# Mutating a minibinder against the tail tube protein

The target is the tail tube protein.

Target sequence: MRPYGTVNRRNWNMAIKSFKDQLVALFNAKNSSLAQALASADVDFGTVEDLTGGDAGRNTKLTVTAKGDSVHFTGSKELHYIRIASAALIGAKAVTDDQADWDTDEEVLAFVNADLITAGKTEDAFTAAELTIGRTDGEDGEKVISVSVNAGHIKYLPGLLVAYTVTQEIVKTDLSTTDGELDGFTA

Starting minibinder: NKYIKKFEELIKKENGKTKRIAKEMFEAAKETVKKLKKDGSSKEEIEKVMEKELELMEEFVEVMEKKQ

Structure prediction before any mutation:
């Protein structure tokens, strides 16, 4: 059993570094003849922007700039690449569950990242800063939770990632656990 | 190998929905490793994937346990 506040995962910056590392891997694949491969630590990443009219379907531009302390690199380069539509990752998902487990953005994020794994998207994990979570009520007491990728994501275009429809689970009582010794009728 | 043991120990501590979902995550992680091996991925790439997925399972479990 964990005490309150024992584990703080805020310093665990896995998803951001993972996406930056994935972009650097694309750079190295294109520039495989370099004597020294680029590492994410060699560069500062600029703003992710849309690219209009890019060749071969490239829809994104981002400038990398060598850090002053990089041993092997200097200067800067505008990279052109393809970001993927968000809508293909999870989509609409109906869930029957305890709605109280979906009350916080932290909870919703945990479900999103778990669902990526179970869907086989095991290279990706999102952070809270990368997503916008909206909540509305459905017509029959459902909680409707929309999760969208924010603008400026390195790998994904902005847009809906998943829409959860959470129906409240009803836990049935087994009558065998109840007290069948009733008081009698009275005259 | 050592990651499989860590997945199993984490799952063993859990109950109910959290355990069920963690088991599903573990099964998907194992299937991903099978595909990586079949595709010729290096031992280092496979270990990196397993470490990341274990970290995500730990975070999922931690978030769910705060409600208890």
């Amino acid at each position: 059993m964990r005490p309150y506040g024992t584990v703080n995962r805020r310093n665990w910056n896995m998803a951001i570094k993972s996406f930056k590392d994935q972009l650097v891997a694309l750079f190295n694949a294109k520039n495989s003849s370099l004597a020294q491969a680029l590492a994410s630590a060699d560069v500062d990443f600029g703003t992710v922007e849309d690219l209009t009219g890019g060749d071969a379907g490239r829809n994104t531009k981002l400038t990398v700039t060598a850090k002053g302390d990089s041993v092997h690199f200097t200067g800067s380069k505008e990279l052109h690449y393809i970001r993927i539509a968000s809508a293909a990752l999870i989509g609409a998902k109906a869930v029957t569950d305890d709605q109280a487990d979906w009350d916080t953005d932290e909870e919703v994020l945990a479900f999103v990242n778990a669902d990526l794994i179970t869907a086989g998207k095991t290279e990706d994990a999102f952070t809270a800063a990368e997503l916008t979570i909206g909540r509305t009520d459905g017509e029959d007491g459902e909680k409707v939770i929309s999760v969208s990728v924010n603008a400026g994501h390195i790998k994904y275009l902005p847009g809906l990632l998943v829409a959860y429809t959470v129906t409240q689970e009803i836990v049935k009582t087994d009558l065998s656990t109840t007290d069948g010794e009733l008081d009698g009728f009275t005259a | 190998n050592k990651y499989i043991k860590k997945f199993e120990e984490l799952i063993k501590k859990e109950n109910g929905k959290t355990k069920r979902i963690a088991k599903e995550m573990f099964e998907a992680a194992k299937e991903t490793v099978k595909k990586l091996k079949k595709d010729g991925s290096s031992k280092e790439e496979i270990e990196k994937v397993m470490e990341k997925e274990l970290e995500l399972m730990e975070e999922f479990v931690e978030v769910m346990e705060k409600k208890q």

Nothing here has been measured: the structures and all effects on binding are a model's predictions.

1. A28T with V63N is expected to reduce affinity sharply. In the starting binder, A28 on helix 2 sits against target I117 and T118, while V63 on helix 3 lies against target E106, E107 and A110. The mutant cannot be placed reliably on the target. Both mutations bring polar groups into packed positions, probably at a cost in desolvation, though either could be responsible. The starting sequence remains the working design.

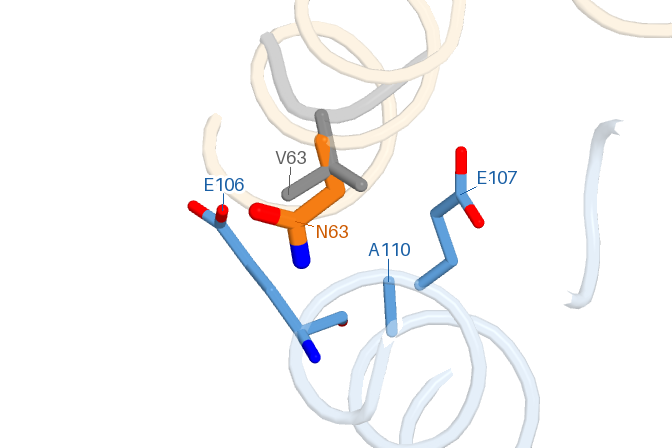
V63N laid onto the earlier pose, with the old side chain gray, the new one orange, and target E106, E107 and A110 blue. Dashes in these pictures mark polar contacts in a single prediction; only those that persist from model to model count as bonds in the text.

2. With T32S and M64K, predicted binding is much weaker. Binder T32 rests on target T122, and M64 on target E107 and F111; the mutant has no dependable binding mode. Serine gives up a methyl group, and lysine, although it might pair with E107, brings a charge beside an aromatic ring that likely prefers methionine.

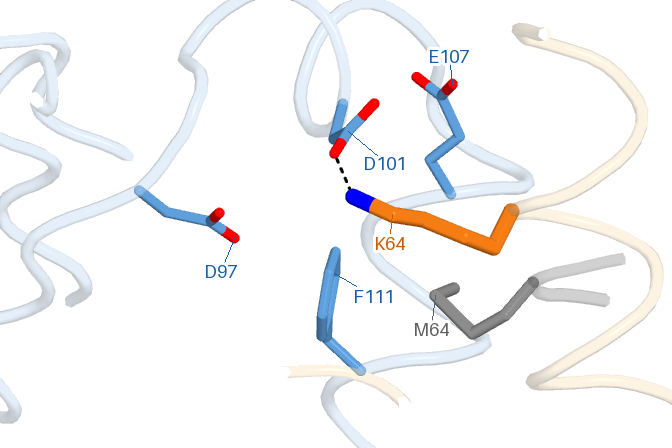
M64K with target D97, D101, E107 and F111.

3. The K17R, K52M mutant is expected to be a weaker binder. Binder K17 forms salt bridges with target D97 and D101, and K52 hydrogen bonds to the backbone of target E123. Arginine keeps the charge with a different geometry, whereas the methionine side chain cannot donate a hydrogen bond. Either may matter, but the mutant's placement is too uncertain to tell.

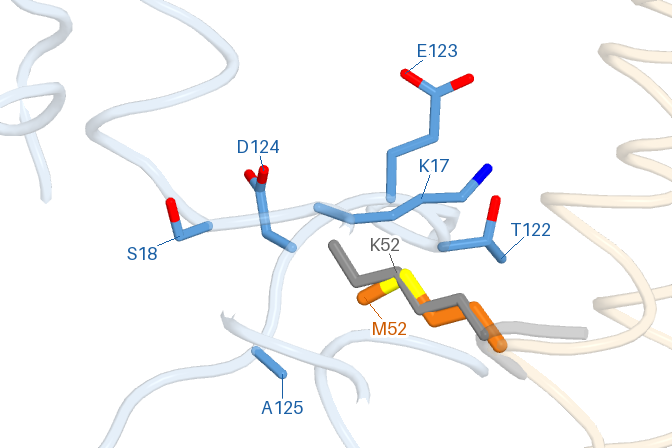
K52M near target K17, T122, E123 and D124.

4. L36M and L56T together are predicted to stabilize the complex. Binder position 36 makes no persistent target contact before or after. L56 lies against target I117 and A125; threonine keeps I117 and trades A125 for N113, while binder K52 gains packing against target E123. A smaller, partly polar side chain may suit a spot between an isoleucine and an asparagine, although an indirect contribution from M36 is possible. Both mutations enter the working design.

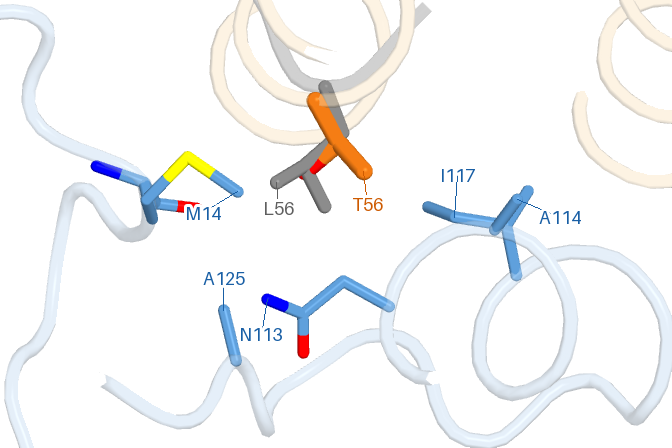
L56T among target N113, A114, I117 and A125.

5. Combining K52H with F60L is predicted to destabilize the complex severely. Binder F60 spans A110, F111 and A114 on the target helix, but leucine reaches only F111. Binder residue 52 leaves target T122, E123 and a backbone hydrogen bond to D124, and meets I16 instead. New contacts elsewhere, including a salt bridge from binder E55 to target R2, apparently cannot make up for the lost ring and loop contacts.

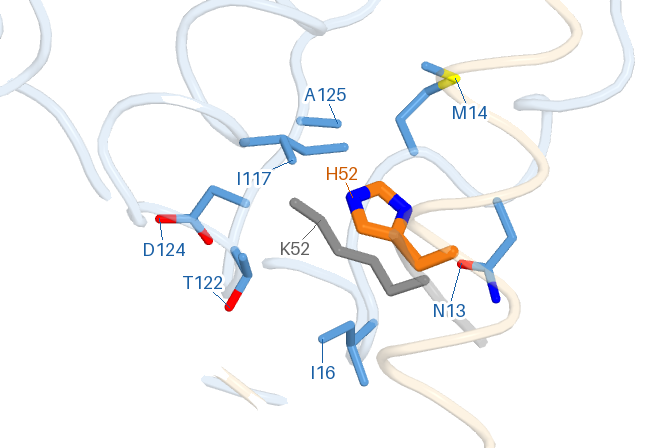
K52H with target I16, T122 and D124.

6. Predicted binding is weaker for K52R with E59S. The arginine leaves the target loop around E123 for target I16 and K17, and serine loses the glancing contact of E59 with target W12. The binder shifts, and its K67 no longer packs against or forms a salt bridge with target E107. The cost may therefore arise partly far from the mutations.

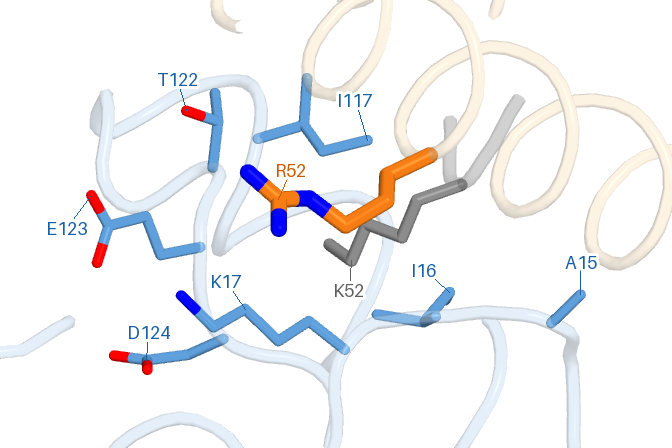
K52R with target I16, K17, T122 and E123.

7. T32I plus K48E is expected to enhance affinity. Binder K48 has no lasting target contact, whereas glutamate lies against target I16. Binder residue 32 gives up target T122 and only grazes I117 and G120. As the binder resettles, its V49 meets target E123, its K52 moves from E123 to I16, and its E53 and M64 lose some packing. A negative charge at 48 may suit the neighbouring target K17, but the mutations are not tested separately. Both are carried forward.

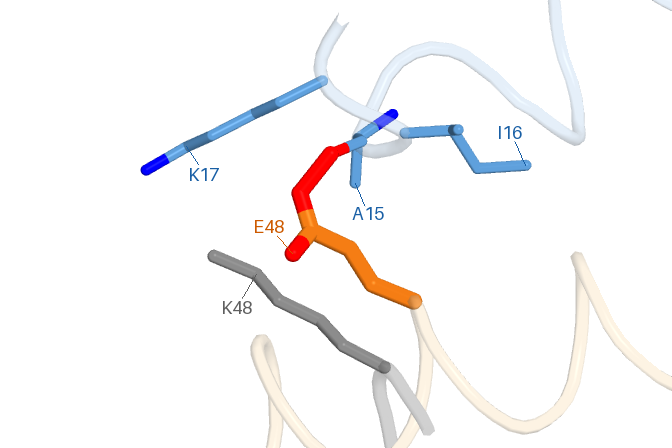
K48E beside target A15, I16 and K17.

8. V49R and K52L give what is expected to be a far weaker binder. In the working design, V49 contacts target E123 and K52 contacts target I16. Arginine beside glutamate and leucine beside isoleucine look reasonable, yet no well-defined complex emerges. Arginine may be too bulky here, or the lysine's charge may matter; the contacts do not settle it.

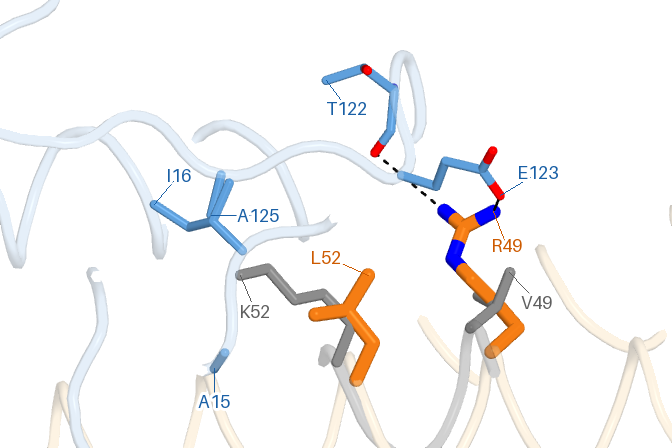
K52L and V49R with target I16, T122 and E123.

9. E58N with F60V is expected to reduce affinity greatly. Binder E58 only brushes target W12, while F60 covers target A110, F111 and A114. The model finds no convincing position for this mutant. F60V is the likelier culprit, since valine is much smaller and less favourable in a helix, and the mutant containing F60L also fares badly. Neither substitution is tested alone, however.

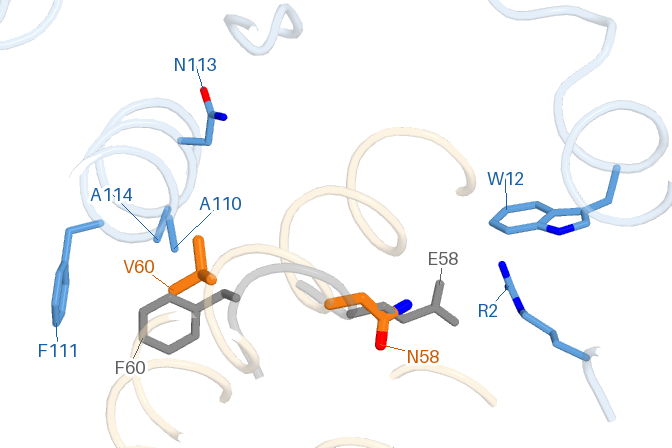
F60V and E58N laid onto the earlier pose, with target W12, A110, F111 and A114.

10. The pair V49L and E51Y is predicted to destabilize the complex. Leucine preserves the contact of binder residue 49 with target E123, but tyrosine loses the packing of E51 against target W12. The binder moves, bringing its K52 back to target E123 and its M64 back to target E107, seemingly without enough benefit to compensate. Placing an aromatic ring near a tryptophan does not ensure that they stack.

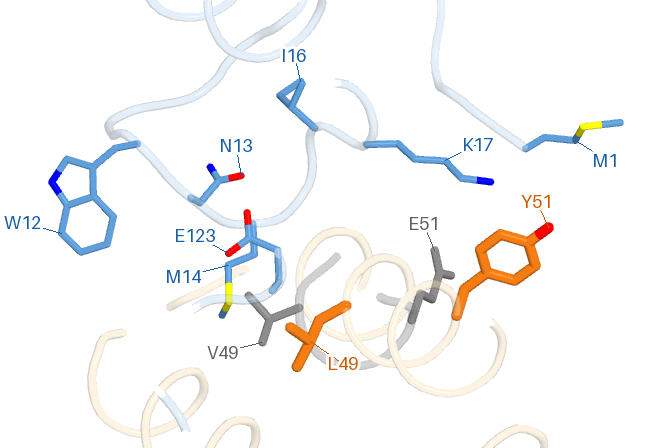
E51Y and V49L with target W12, I16 and E123.

11. For K17V with E51W, predicted binding is far weaker. Binder K17 pairs with target D97 and D101, and E51 rests on target W12; where the mutant sits is unclear. Valine cannot form those salt bridges, which plausibly explains much of the loss. Tryptophan at 51 may also fit poorly, as tyrosine seems to.

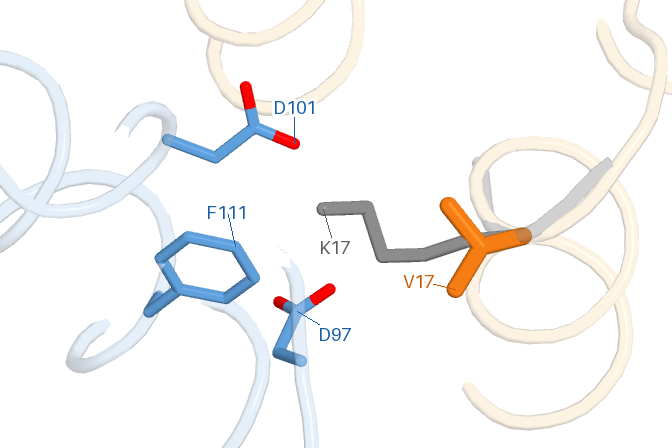
K17V laid onto the earlier pose, with target D97, D101 and F111.

12. E48K and T56N are predicted to destabilize the complex strongly. Binder E48 lies against target I16, and T56 against target N113 and I117, but the mutant has no reliable arrangement to compare. Lysine restores a positive charge near target K17, and asparagine lacks the methyl group that threonine can offer I117. Either could contribute.

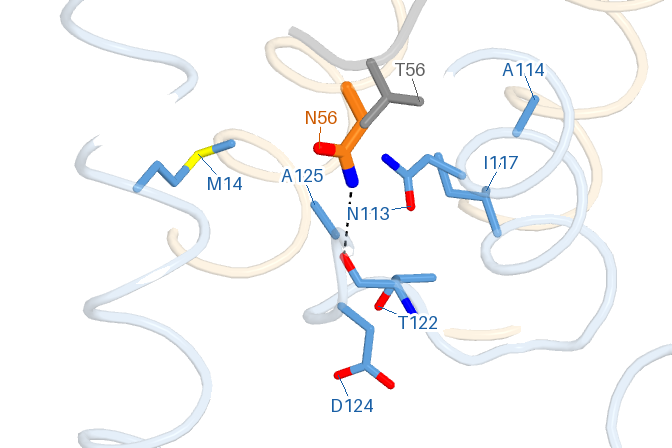
T56N among target N113, A114 and I117.

13. The S41A, E53I mutant is expected to be a stronger binder. Binder residue 41, in a loop, goes from no regular contact to a light touch on target Y4. Isoleucine at 53 keeps target I117 and adds E123. The binder shifts so that its E31 forms a salt bridge with target K121, its I32 packs against that lysine, and its K52 regains E123, while its A28 loses target T118. Removing a carboxylate from beside hydrophobic I117 and acidic E123 is a plausible explanation, though S41A may help too. The working design takes both.

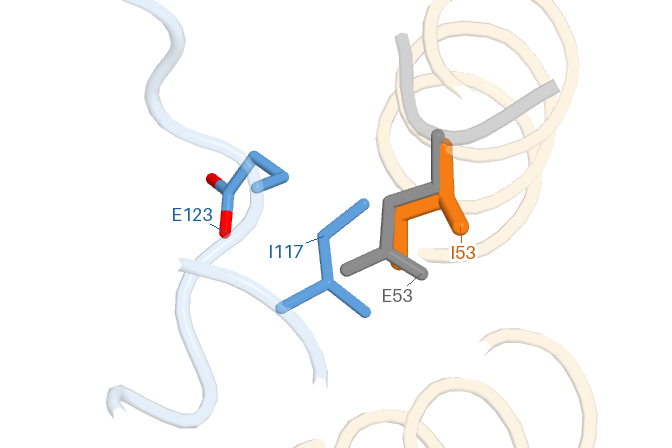
E53I with target I117 and E123.

14. E51K with K66R is expected to reduce affinity. Binder residue 51 loses its now marginal contact with target W12. Arginine at 66 makes a salt bridge with target E106 that lysine does not, and the binder moves so that its M64 meets target E107. These contacts do not explain the decline, and they show that an added salt bridge need not improve the prediction.

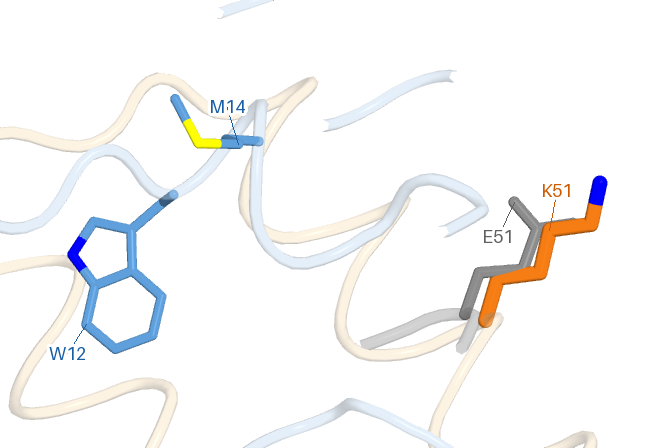
E51K near target W12 and M14.

15. With E31Y and V49M, predicted binding is much weaker. Tyrosine loses the salt bridge from binder E31 to target K121, and residue 49 moves from target E123 to A15 and T122. In the shifted complex, binder I32 also leaves K121 and binder I53 leaves E123. Much of the hold gained on this target loop in mutant 13 is undone, which probably accounts for the result.

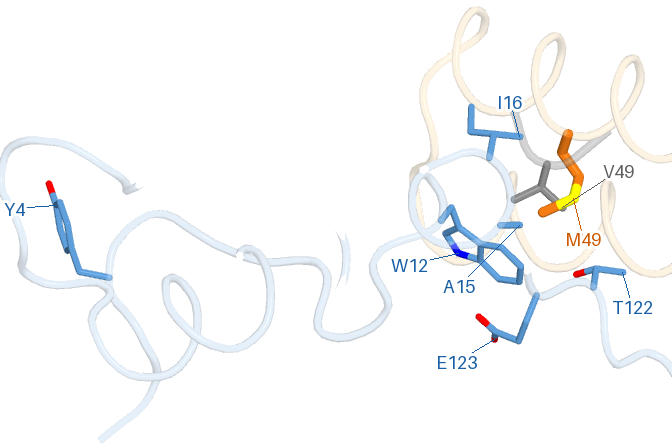
V49M with target A15, T122 and E123.

16. K17F with M25K is expected to reduce affinity substantially. Phenylalanine touches target D97 and F111 but forfeits the salt bridges to D97 and D101. Binder M25 covers target A114, I117 and T118; lysine keeps A114, pairs with D115 and hydrogen bonds to T118, but loses I117 and approaches the like charge of target K93. The binder is displaced, with its A28 leaving I117 and its E31 and I32 leaving target K121. The new contacts appear to be a poor exchange for the old.

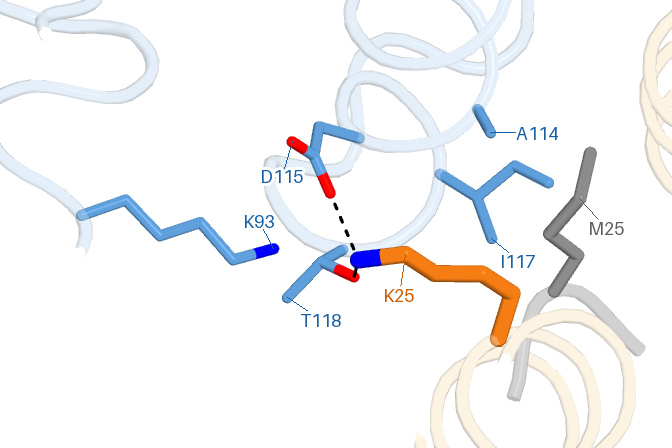
M25K with target K93, A114, D115, I117 and T118.

The best design overall is mutant 13, which carries T32I, L36M, S41A, K48E, E53I and L56T. Its modelled interface is well defined, and its predicted binding is far stronger than that of the starting minibinder.

Final sequence: NKYIKKFEELIKKENGKTKRIAKEMFEAAKEIVKKMKKDGASKEEIEEVMEKILETMEEFVEVMEKKQ

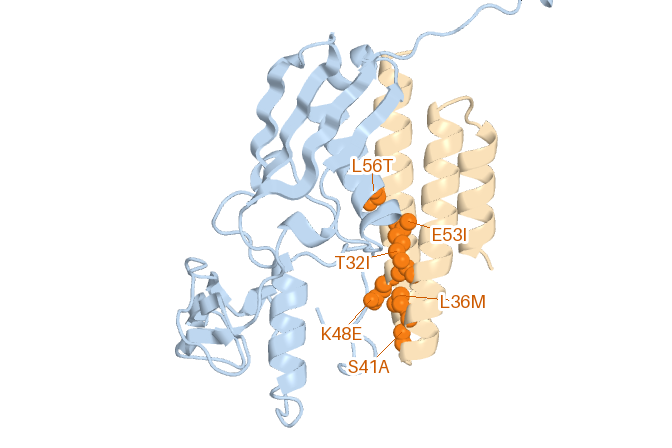
The whole final complex, with the target pale blue, the binder pale orange, and side chains that differ from the start as orange spheres.

The predictions favor a largely nonpolar binder face against target A110, F111, A114 and I117. Binder I21, M25, A28, I53, F60, V63 and M64 supply it, with an aromatic ring apparently preferred at 60 and a compact threonine at 56, beside target N113. Complementary charges surround this patch: in the final model, binder K17 pairs with target D97 and D101, binder K67 with target D101, binder E31 with target K121, and binder E48 with target K17. The target loop from K121 to E123 is met by aliphatic side chains at binder 32, 49 and 53 and by lysine at 52.

Because the mutations all come in pairs, preferences at single positions remain inferences. With that limit, the predictions argue against shrinking binder F60, replacing its lysines at 17 and 52, putting polar or charged groups at 25, 28, 63 or 64, enlarging V49, or giving up its glutamates at 31, 48 and 51. They favor preserving the nonpolar patch and its surrounding charge pairs over gaining a new contact at their expense.